User: A tryptophan sits in a loop of this target, a HEPN domain-containing protein from Cytophagales, at a site it shares with several helical tyrosines. What does a nanobody need to fit there?

Target: MEELLKTRLEKADELLSKAENELYKPEEDVVPYSVCQNAYRAVINYLGSYLTKHGEEFKEATPIKDLLTACRNIDPNFNELHLAPMYHPIQSEDVWMNMDTANSFVAMAKRTKNMIMASH

Starting nanobody: QVQLVESGGGLVQAGGSLRLSCAASGSTFTFNIMGWYRQAPGKQRELVAAIMSFGAPGYGDFVKGRFTISRGNAKNTVYLQMNSLSVEDTAVYYCAAILVLRDRSYLLYWGQGTQVTVSS

Modelled complex:
């Protein structure tokens, strides 16, 4: 049998782990952009796994705002998930290059994981 | 040595479409982010769309699904497909590219701009 392709959930967990591993290095060695990128992609794949479970299709290029809206249309509990800092990946603030954003993005990815795992 | 060259601007009637292109020359590296900003006379410059090297896009709120950003195969060319244009979209459109550096700094490059004019 061919090697099974990773599920979106397994990909999301791998991306979150990569973000955490980078974030928890000595601070001077952390590349915040890498943390943010991996956490952002983890959120895409967590929301994507939920949508796939409910028969929805999406592309990885789909904006997080649209993915979250689709999840909220299925289960209003997703209204408690707040991802607004991820809606605009390029902002005037250079946000992805600082540690506070990196920490916040990992926290958002963990909250997204928890919501996906609690939902049926 | 890096130059961003825009093309595809021009005059179009309301409801019409345009496709903008921007190509980077003088570089062998892949930019972390490429995108489009616009500025109309008397207005502040605003983000239109940006796309990360892994394909994740972001859009300004005014876009409302009318525009689509994409990257070329070499990832040093970015395209903006603009549909359902209205007179409010009249502006100079600037290509931008960002290279994130390991020391948490970045290099920002701008194109010269291309005029888009939408007539009623």
């Amino acid at each position: 049998m061919e090697e099974l392709l990773k599920t979106r959930l397994e990909k999301a967990d791998e991306l979150l782990s990569k973000a955490e591993n980078e974030l928890y290095k000595p601070e001077e060695d952390v590349v915040p952009y890498s943390v943010c990128q991996n956490a952002y992609r983890a959120v895409i794949n967590y929301l994507g796994s939920y949508l796939t479970k409910h028969g929805e299709e999406f592309k990885e290029a789909t904006p997080i705002k649209d993915l979250l809206t689709a999840c909220r249309n299925i289960d209003p509990n997703f209204n408690e998930l707040h991802l607004a800092p991820m809606y605009h990946p390029i902002q005037s603030e250079d946000v992805w290059m600082n540690m506070d954003t990196a920490n916040s993005f990992v926290a958002m990815a963990k909250r997204t994981k928890n919501m996906i795992m609690a939902s049926h | 040595q890096v130059q961003l060259v825009e093309s595809g601007g021009g005059l179009v009637q309301a409801g019409g479409s345009l496709r903008l292109s921007c190509a980077a020359s003088g570089s062998t590296f892949t930019f972390n982010i490429m995108g489009w900003y616009r500025q109309a006379p008397g207005k502040q410059r605003e983000l239109v769309a940006a796309i990360m090297s892994f394909g994740a896009p972001g859009y300004g709120d005014f876009v409302k699904g009318r525009f689509t950003i994409s990257r070329g195969n070499a990832k040093n060319t970015v395209y903006l497909q603009m549909n359902s244009l209205s007179v409010e979209d009249t502006a100079v459109y600037y290509c931008a590219a960002i290279l994130v550096l390991r020391d948490r700094s970045y290099l920002l490059y701008w194109g010269q701009g291309t005029q888009v004019t939408v007539s009623s």

Model: That is target Trp96, which lies against binder Met52 in CDR2, the second of the three binding loops. Numbering runs sequentially along each chain rather than by an antibody scheme. All structures and effects here are computed, not measured, with each effect resting on a prediction model's rating of the interface. Each variant is built on and compared with the baseline, the best design so far.

User: What comes of glycine 55 to leucine, glycine 58 to arginine and tyrosine 106 to tryptophan in the binder?

Model: Predicted binding is greatly reduced. In the baseline, the two CDR2 glycines graze target Ala61 and Pro89, while Tyr106 in CDR3 rests on target Asp94 and Met97. The added bulk may be hard to fit, but the variant has no reliable pose and no single substitution can be blamed.

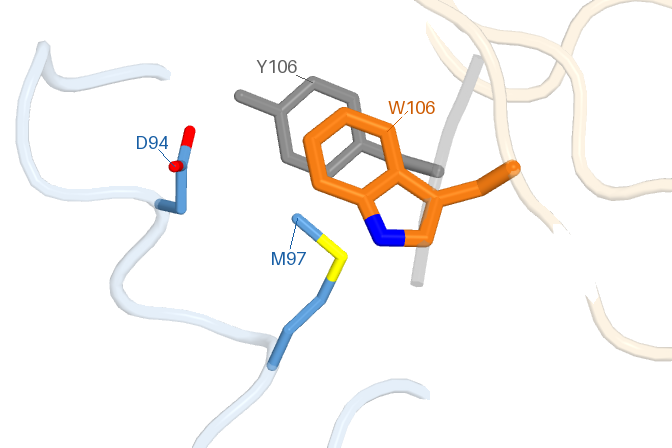
Tyrosine 106 to tryptophan, overlaid on the earlier pose, with the old side chain gray, the new one orange, and target Asp94 and Met97 blue. Throughout, dashed lines are the polar contacts of just the one model drawn; the discussion ignores those that don't recur across predictions.

User: And isoleucine 33 to leucine, in CDR1?

Model: Predicted binding is reduced. Binder Ile33 makes a hydrophobic contact with target Ile90, and with leucine the complex cannot be placed confidently. The two side chains are equal in size, so branching probably matters in these surroundings.

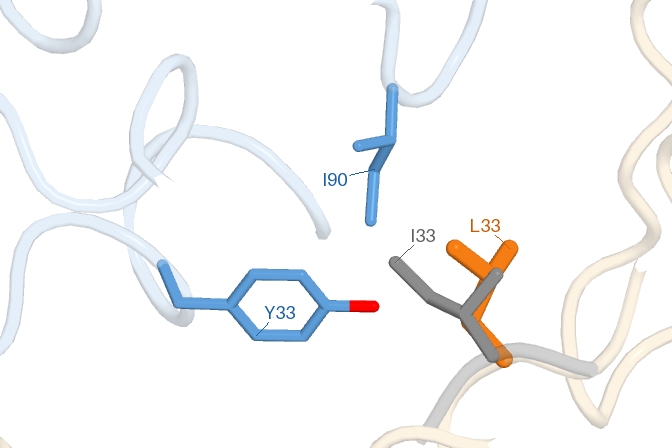
Isoleucine 33 to leucine, beside target Tyr33 and Ile90.

User: What about phenylalanine 54 to tyrosine, in CDR2?

Model: That sharply reduces predicted binding. Binder Phe54 nestles against Gln37, Tyr40 and Arg41 on a target helix. Tyrosine adds only a hydroxyl, yet no dependable pose remains, which suggests that the ring tip lacks either room or a partner for a polar group.

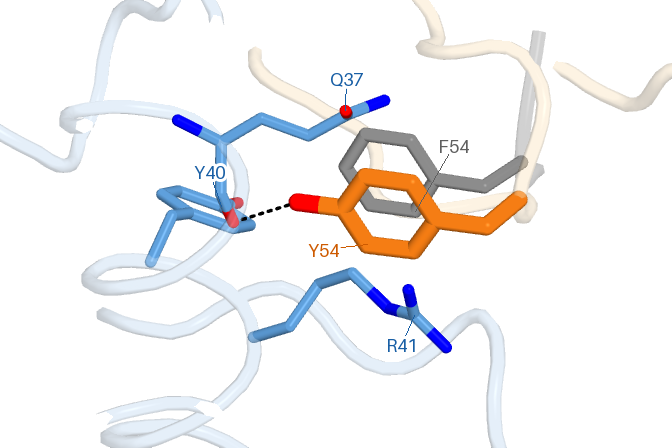
Phenylalanine 54 to tyrosine, with target Gln37, Tyr40 and Arg41.

User: Suppose phenylalanine 54 to tyrosine comes with proline 57 to alanine and glycine 58 to phenylalanine?

Model: Again predicted binding is greatly reduced. Besides altering the helix contact, this removes the proline that meets target Ala61 and adds a ring near target Pro89. The new contacts are uncertain. Tyrosine at 54 could account for the loss by itself, so little follows about its companions.

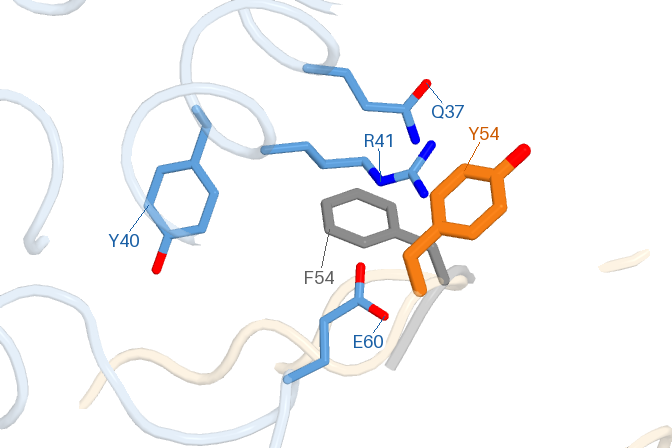
Phenylalanine 54 to tyrosine, among target Gln37, Tyr40, Arg41 and Glu60.

User: How does tyrosine 106 to valine fare?

Model: Predicted binding is reduced. The ring lying on target Asp94 and Met97 is gone, and no clear arrangement emerges. Valine is short and branches next to the backbone, so it may not reach the target loop.

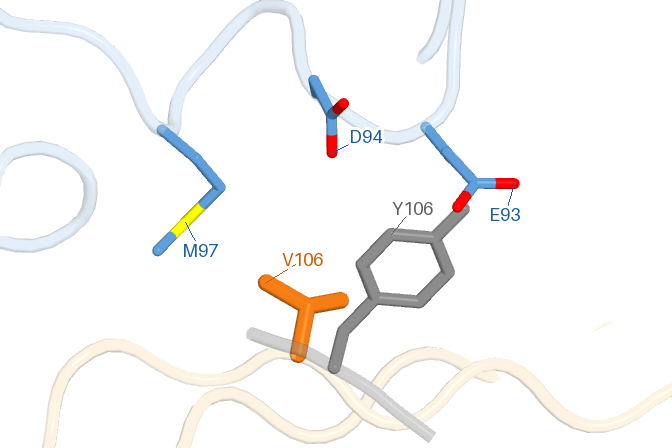
Tyrosine 106 to valine, near target Glu93, Asp94 and Met97.

User: And alanine 50 to valine, in CDR2?

Model: Predicted binding is essentially unchanged. The contact moves from target Ile90 to Pro89, and binder Tyr106 gains packing and a hydrogen bond with target Glu93. A slightly larger hydrophobic group seems tolerated without net benefit, so alanine stays.

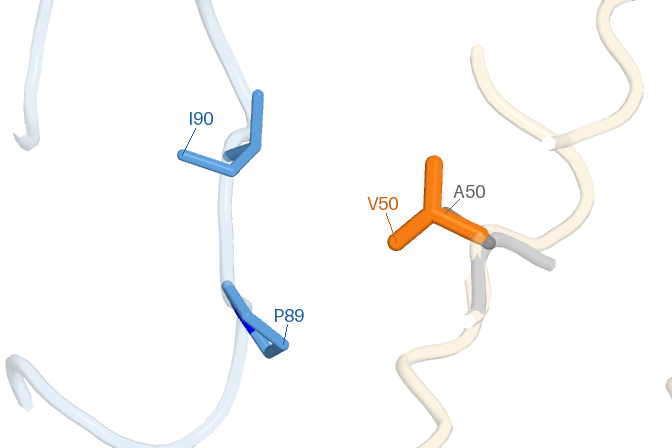
Alanine 50 to valine, beside target Pro89 and Ile90.

User: What does serine 105 to lysine do in CDR3?

Model: It improves predicted binding and joins the baseline. Serine only brushes target Met97, lysine has no consistent partner, and binder Arg104 loses its hydrogen bond to the backbone of target Val30. These contacts do not explain the gain, though a positive charge might suit the acidic residues nearby.

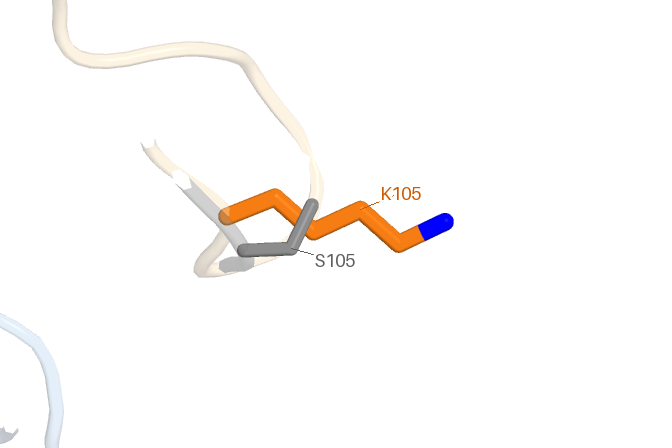
Serine 105 to lysine, with no target residue close enough to draw.

User: And arginine 102 to serine, in the same loop?

Model: Predicted binding is about unchanged, so arginine is kept. It has no lasting target contact, and serine merely skims target Val31. Binder Arg104 regains its bond to target Val30 and leans on target Glu27, with no overall advantage.

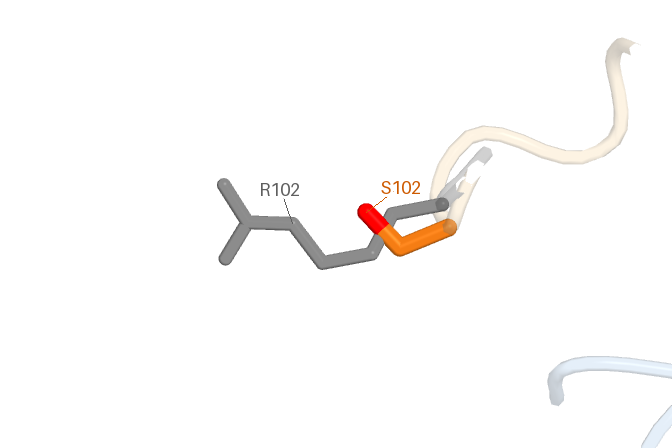
Arginine 102 to serine, with no target residue within drawing distance.

User: What about arginine 104 to phenylalanine?

Model: Predicted binding is strongly reduced. This CDR3 arginine donates a hydrogen bond to the backbone of target Glu27 and lies along target Pro32 and Met99. Phenylalanine offers neither a side-chain donor nor a charge, a plausible reason why the variant finds no convincing pose.

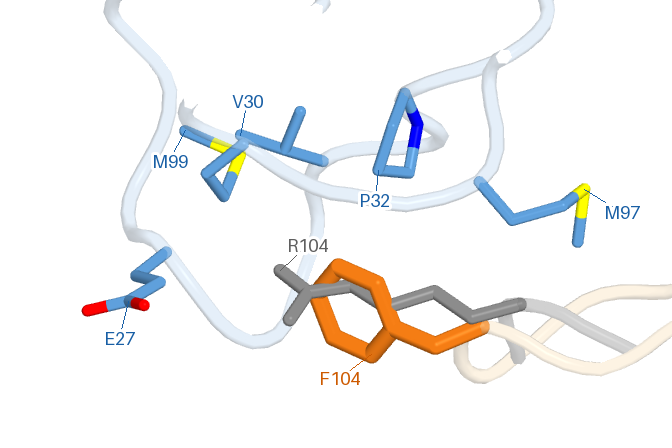
Arginine 104 to phenylalanine, with target Glu27, Val30, Pro32 and Met99.

User: Take isoleucine 33 to phenylalanine, phenylalanine 54 to glutamate and proline 57 to isoleucine together.

Model: Predicted binding is greatly reduced, and the placement is unresolved. In the baseline, position 33 touches target Ile90, 54 the target helix, and 57 target Ala61 and Pro63. Trading a well-packed ring for a carboxylate is probably costly even near target Arg41, but that effect is not isolated.

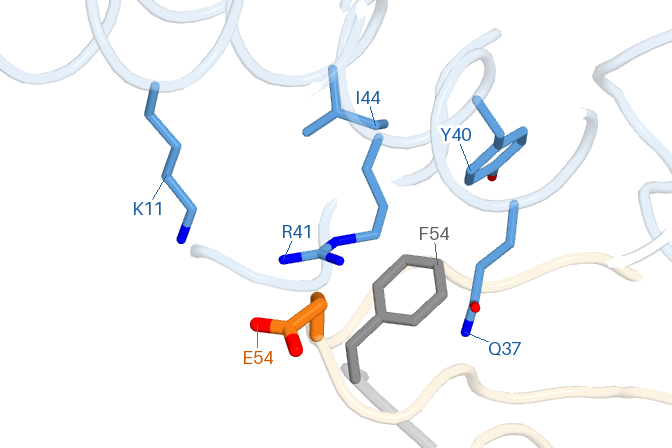
Phenylalanine 54 to glutamate, near target Gln37, Tyr40 and Arg41.

User: And arginine 104 to tyrosine?

Model: Predicted binding is reduced, though less than with phenylalanine. Tyrosine keeps the contact with target Pro32 but loses target Met99 and the bond to the Glu27 backbone. A polar ring apparently replaces only part of what the long, flexible arginine supplies.

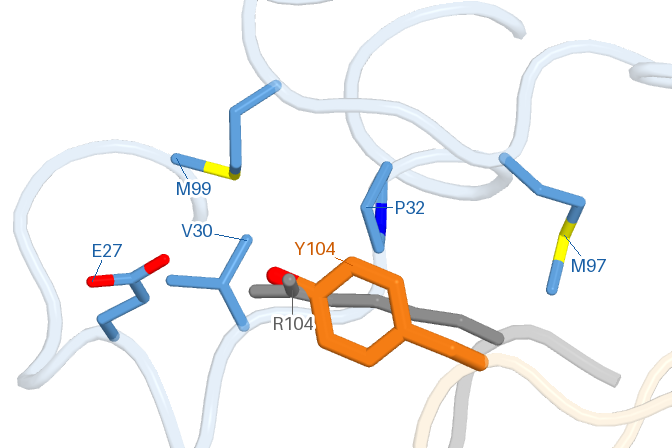
Arginine 104 to tyrosine, with target Glu27, Pro32 and Met99.

User: What of asparagine 32 to glutamate, glycine 55 to histidine and isoleucine 98 to leucine?

Model: Together they greatly reduce predicted binding. In the baseline, Asn32 in CDR1 meets target Tyr33, Gly55 sits just beside target Ala61, and Ile98 in CDR3 contacts target Ile90. Replacing glycine may strain the CDR2 turn, but without a trustworthy pose the cause stays open.

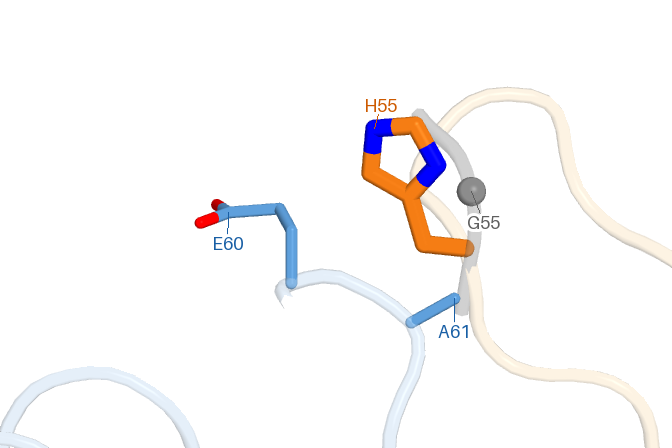
Glycine 55 to histidine, beside target Glu60 and Ala61.

User: How about serine 53 to asparagine, phenylalanine 54 to tyrosine and tyrosine 106 to lysine?

Model: Predicted binding is sharply reduced, with no settled geometry. Binder Ser53 has no regular target contact to lose, whereas Phe54 covers the helix and Tyr106 rests on target Met97. Tyrosine at 54, damaging alone, is the simplest suspect.

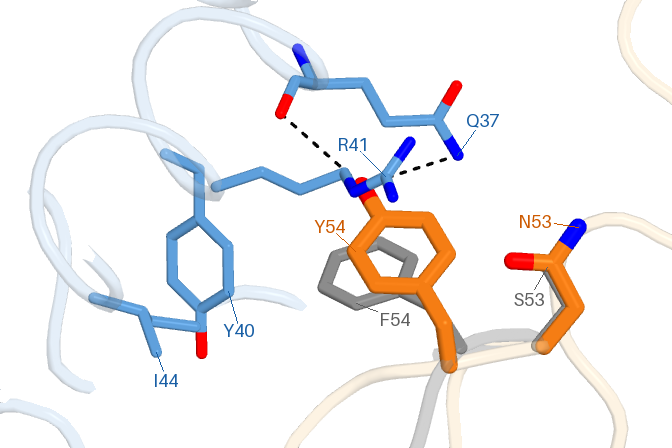
Phenylalanine 54 to tyrosine and serine 53 to asparagine, near target Gln37, Tyr40 and Arg41.

User: And asparagine 32 to glycine, glycine 55 to aspartate and tyrosine 59 to arginine?

Model: Here predicted binding is greatly reduced. The side chain touching target Tyr33 disappears, as does the ring of binder Tyr59, a CDR2 residue that rests on target Pro63 and hydrogen-bonds through its backbone to target His88. Lost packing or an aspartate near target Glu60 could contribute, but the pose is too uncertain to say.

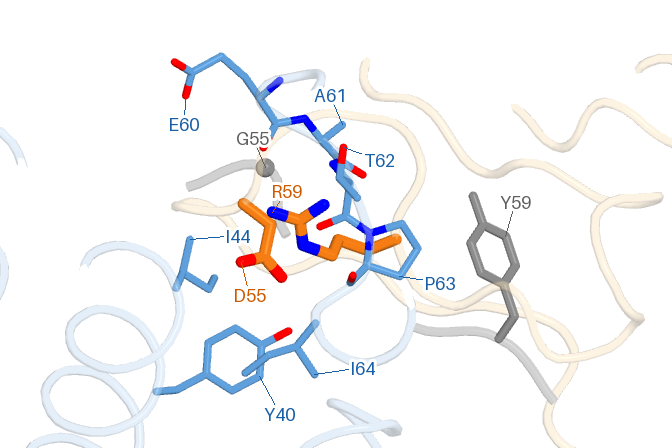
Tyrosine 59 to arginine and glycine 55 to aspartate, overlaid on the earlier pose near target Glu60, Ala61 and Pro63.

User: What happens with isoleucine 33 to leucine, proline 57 to isoleucine and glycine 58 to phenylalanine?

Model: Predicted binding is improved, and all three enter the baseline. Where glycine hardly reaches target Tyr87 and Pro89, Phe58 sits among target Tyr40, Tyr87, His88, Pro89 and Trp96. Binder Leu33 meets target Pro89 instead of Ile90, and Ile57 keeps target Ala61 but not Pro63.

Elsewhere, binder Phe54 gains target Trp96 and Tyr106 bonds to the backbone of target Glu93, while binder Ala50 and Met52 lose target Ile90 and Pro89, respectively. Filling an aromatic hollow is an appealing explanation, but the credit belongs to the combination. Leucine at 33 is unfavorable alone, so either its surroundings matter or its partners outweigh it.

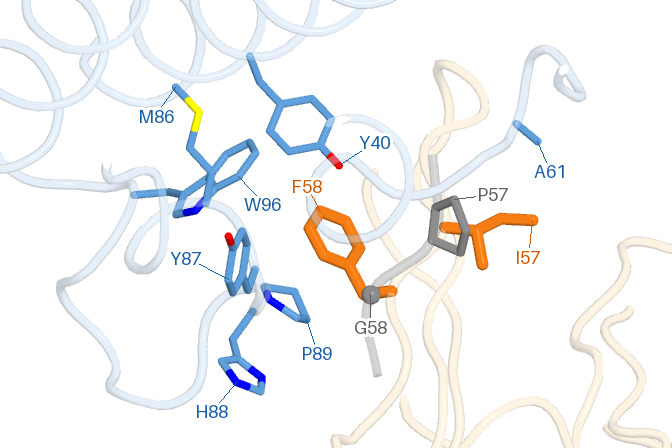
Glycine 58 to phenylalanine and proline 57 to isoleucine, with target Tyr40, Ala61, Tyr87, Pro89 and Trp96.

User: And phenylalanine 58 to valine, isoleucine 98 to leucine and valine 100 to phenylalanine?

Model: Predicted binding is strongly reduced, and no reliable complex results. Valine probably cannot span the hollow that Phe58 occupies. The CDR3 substitutions may also disturb the fit of Ile98 against target Ile90, and of Val100 against target Tyr33 and Met97.

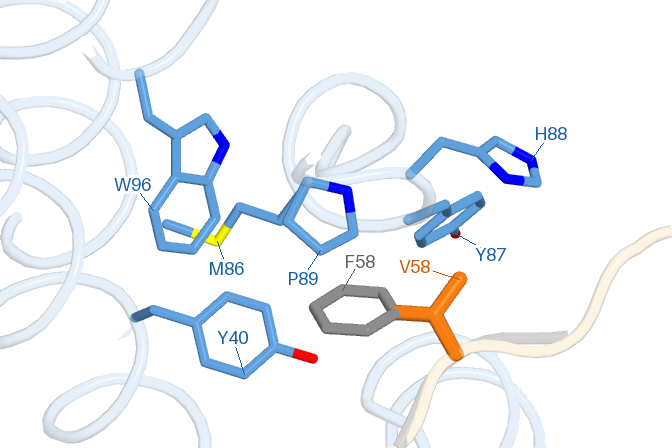
Phenylalanine 58 to valine, among target Tyr40, Tyr87, His88, Pro89 and Trp96.

User: What about alanine 50 to leucine, alanine 56 to tyrosine and arginine 104 to histidine?

Model: This set greatly reduces predicted binding. The alanines sit by target Pro89 and Tyr40, where larger groups might crowd, and histidine may be too short for arginine's bonds to the backbone of target Glu27 and Val30. No credible pose is available to separate these possibilities.

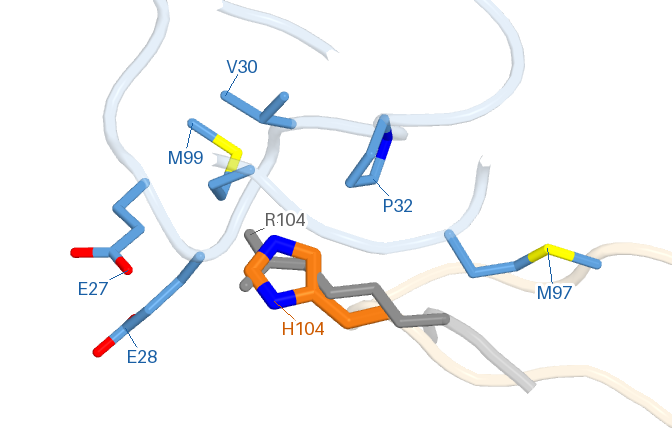
Arginine 104 to histidine, with target Glu27, Val30, Pro32 and Met99.

User: How does tyrosine 106 to leucine turn out?

Model: Predicted binding is improved, making this the baseline. Tyrosine lies on target Glu93 and Met97 and bonds to the Glu93 backbone. Leucine instead tucks against target Ile90, Ser92 and Glu93, bonding to Glu93 through its own backbone. Binder Ala50, Met52 and Ile98 gain target Pro89, Ile90 and Gln91, respectively, although Phe58 loses target Trp96. Longer than valine and slimmer than tyrosine, leucine may let this target loop sit closer.

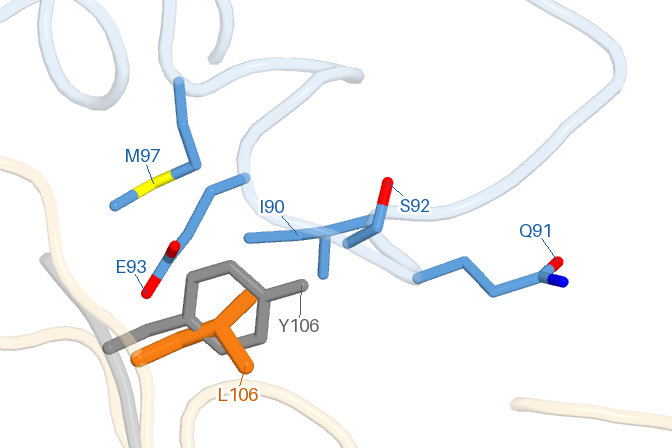
Tyrosine 106 to leucine, beside target Ile90, Ser92, Glu93 and Met97.

User: And threonine 28 to aspartate, phenylalanine 54 to glutamine and leucine 106 to alanine?

Model: Predicted binding is greatly reduced. Position 28 in CDR1 has no stable contact either way. Gln54 retains only target Arg41, and Ala106 exchanges leucine's contacts for target Met97. The binder shifts, bringing framework Tyr37 and Leu47 onto target Ile90 and His88, while Ala50 loses target Pro89 and Met52 loses target Tyr33 and Ile90. Shrinking two hydrophobic anchors together probably unseats it.

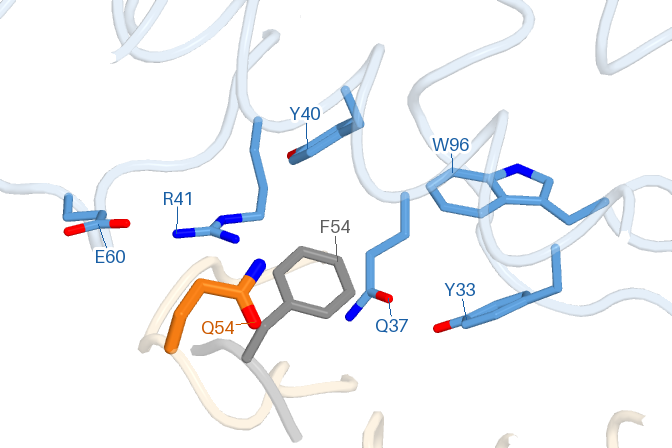
Phenylalanine 54 to glutamine, near target Gln37, Tyr40, Arg41 and Trp96.

User: Which design is best overall?

Model: The one carrying isoleucine 33 to leucine, proline 57 to isoleucine, glycine 58 to phenylalanine, serine 105 to lysine and tyrosine 106 to leucine. Its predicted binding is greatly improved over the start, and its interface is modelled with confidence.

Final nanobody: QVQLVESGGGLVQAGGSLRLSCAASGSTFTFNLMGWYRQAPGKQRELVAAIMSFGAIFYGDFVKGRFTISRGNAKNTVYLQMNSLSVEDTAVYYCAAILVLRDRKLLLYWGQGTQVTVSS

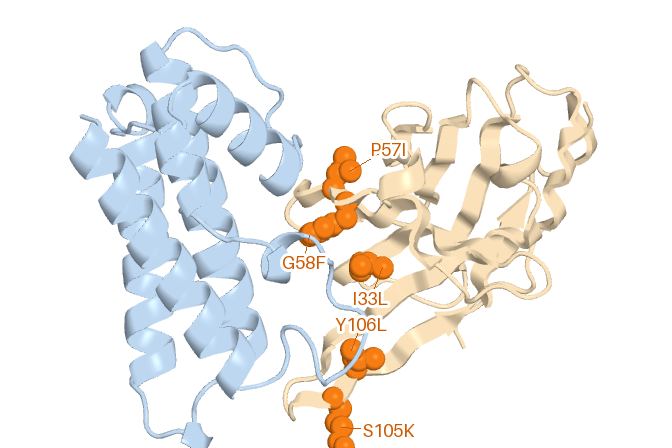
The final complex, with the target pale blue, the binder pale orange and the side chains that differ from the start as orange spheres.

User: So what does this target want from a binder?

Model: The predictions favor two phenylalanines in CDR2: Phe54 against target Gln37, Tyr40, Arg41 and Trp96, and Phe58 against target Tyr40 and Tyr87 through Pro89, the latter supported only in company with binder Leu33 and Ile57. Along the target loop from Pro89 to Glu93, they favor nonaromatic hydrophobic side chains at binder positions 33, 50, 52, 98 and 106, with leucine the best tried at 106.

In CDR3 they also favor arginine at 104, reaching the backbone of target Glu27 and Val30, and lysine at 105, which ends up against target Glu93. Framework Asp61 adds a modelled salt bridge to target Lys65, though no variant tests it.

The clearest things to avoid are tyrosine at 54, aromatic rings at 104 and valine at 106. Polar replacements for Phe54 and replacements for Gly55 or Asn32 also accompany reduced predicted binding, but apart from that tyrosine, the evidence comes only from combined substitutions.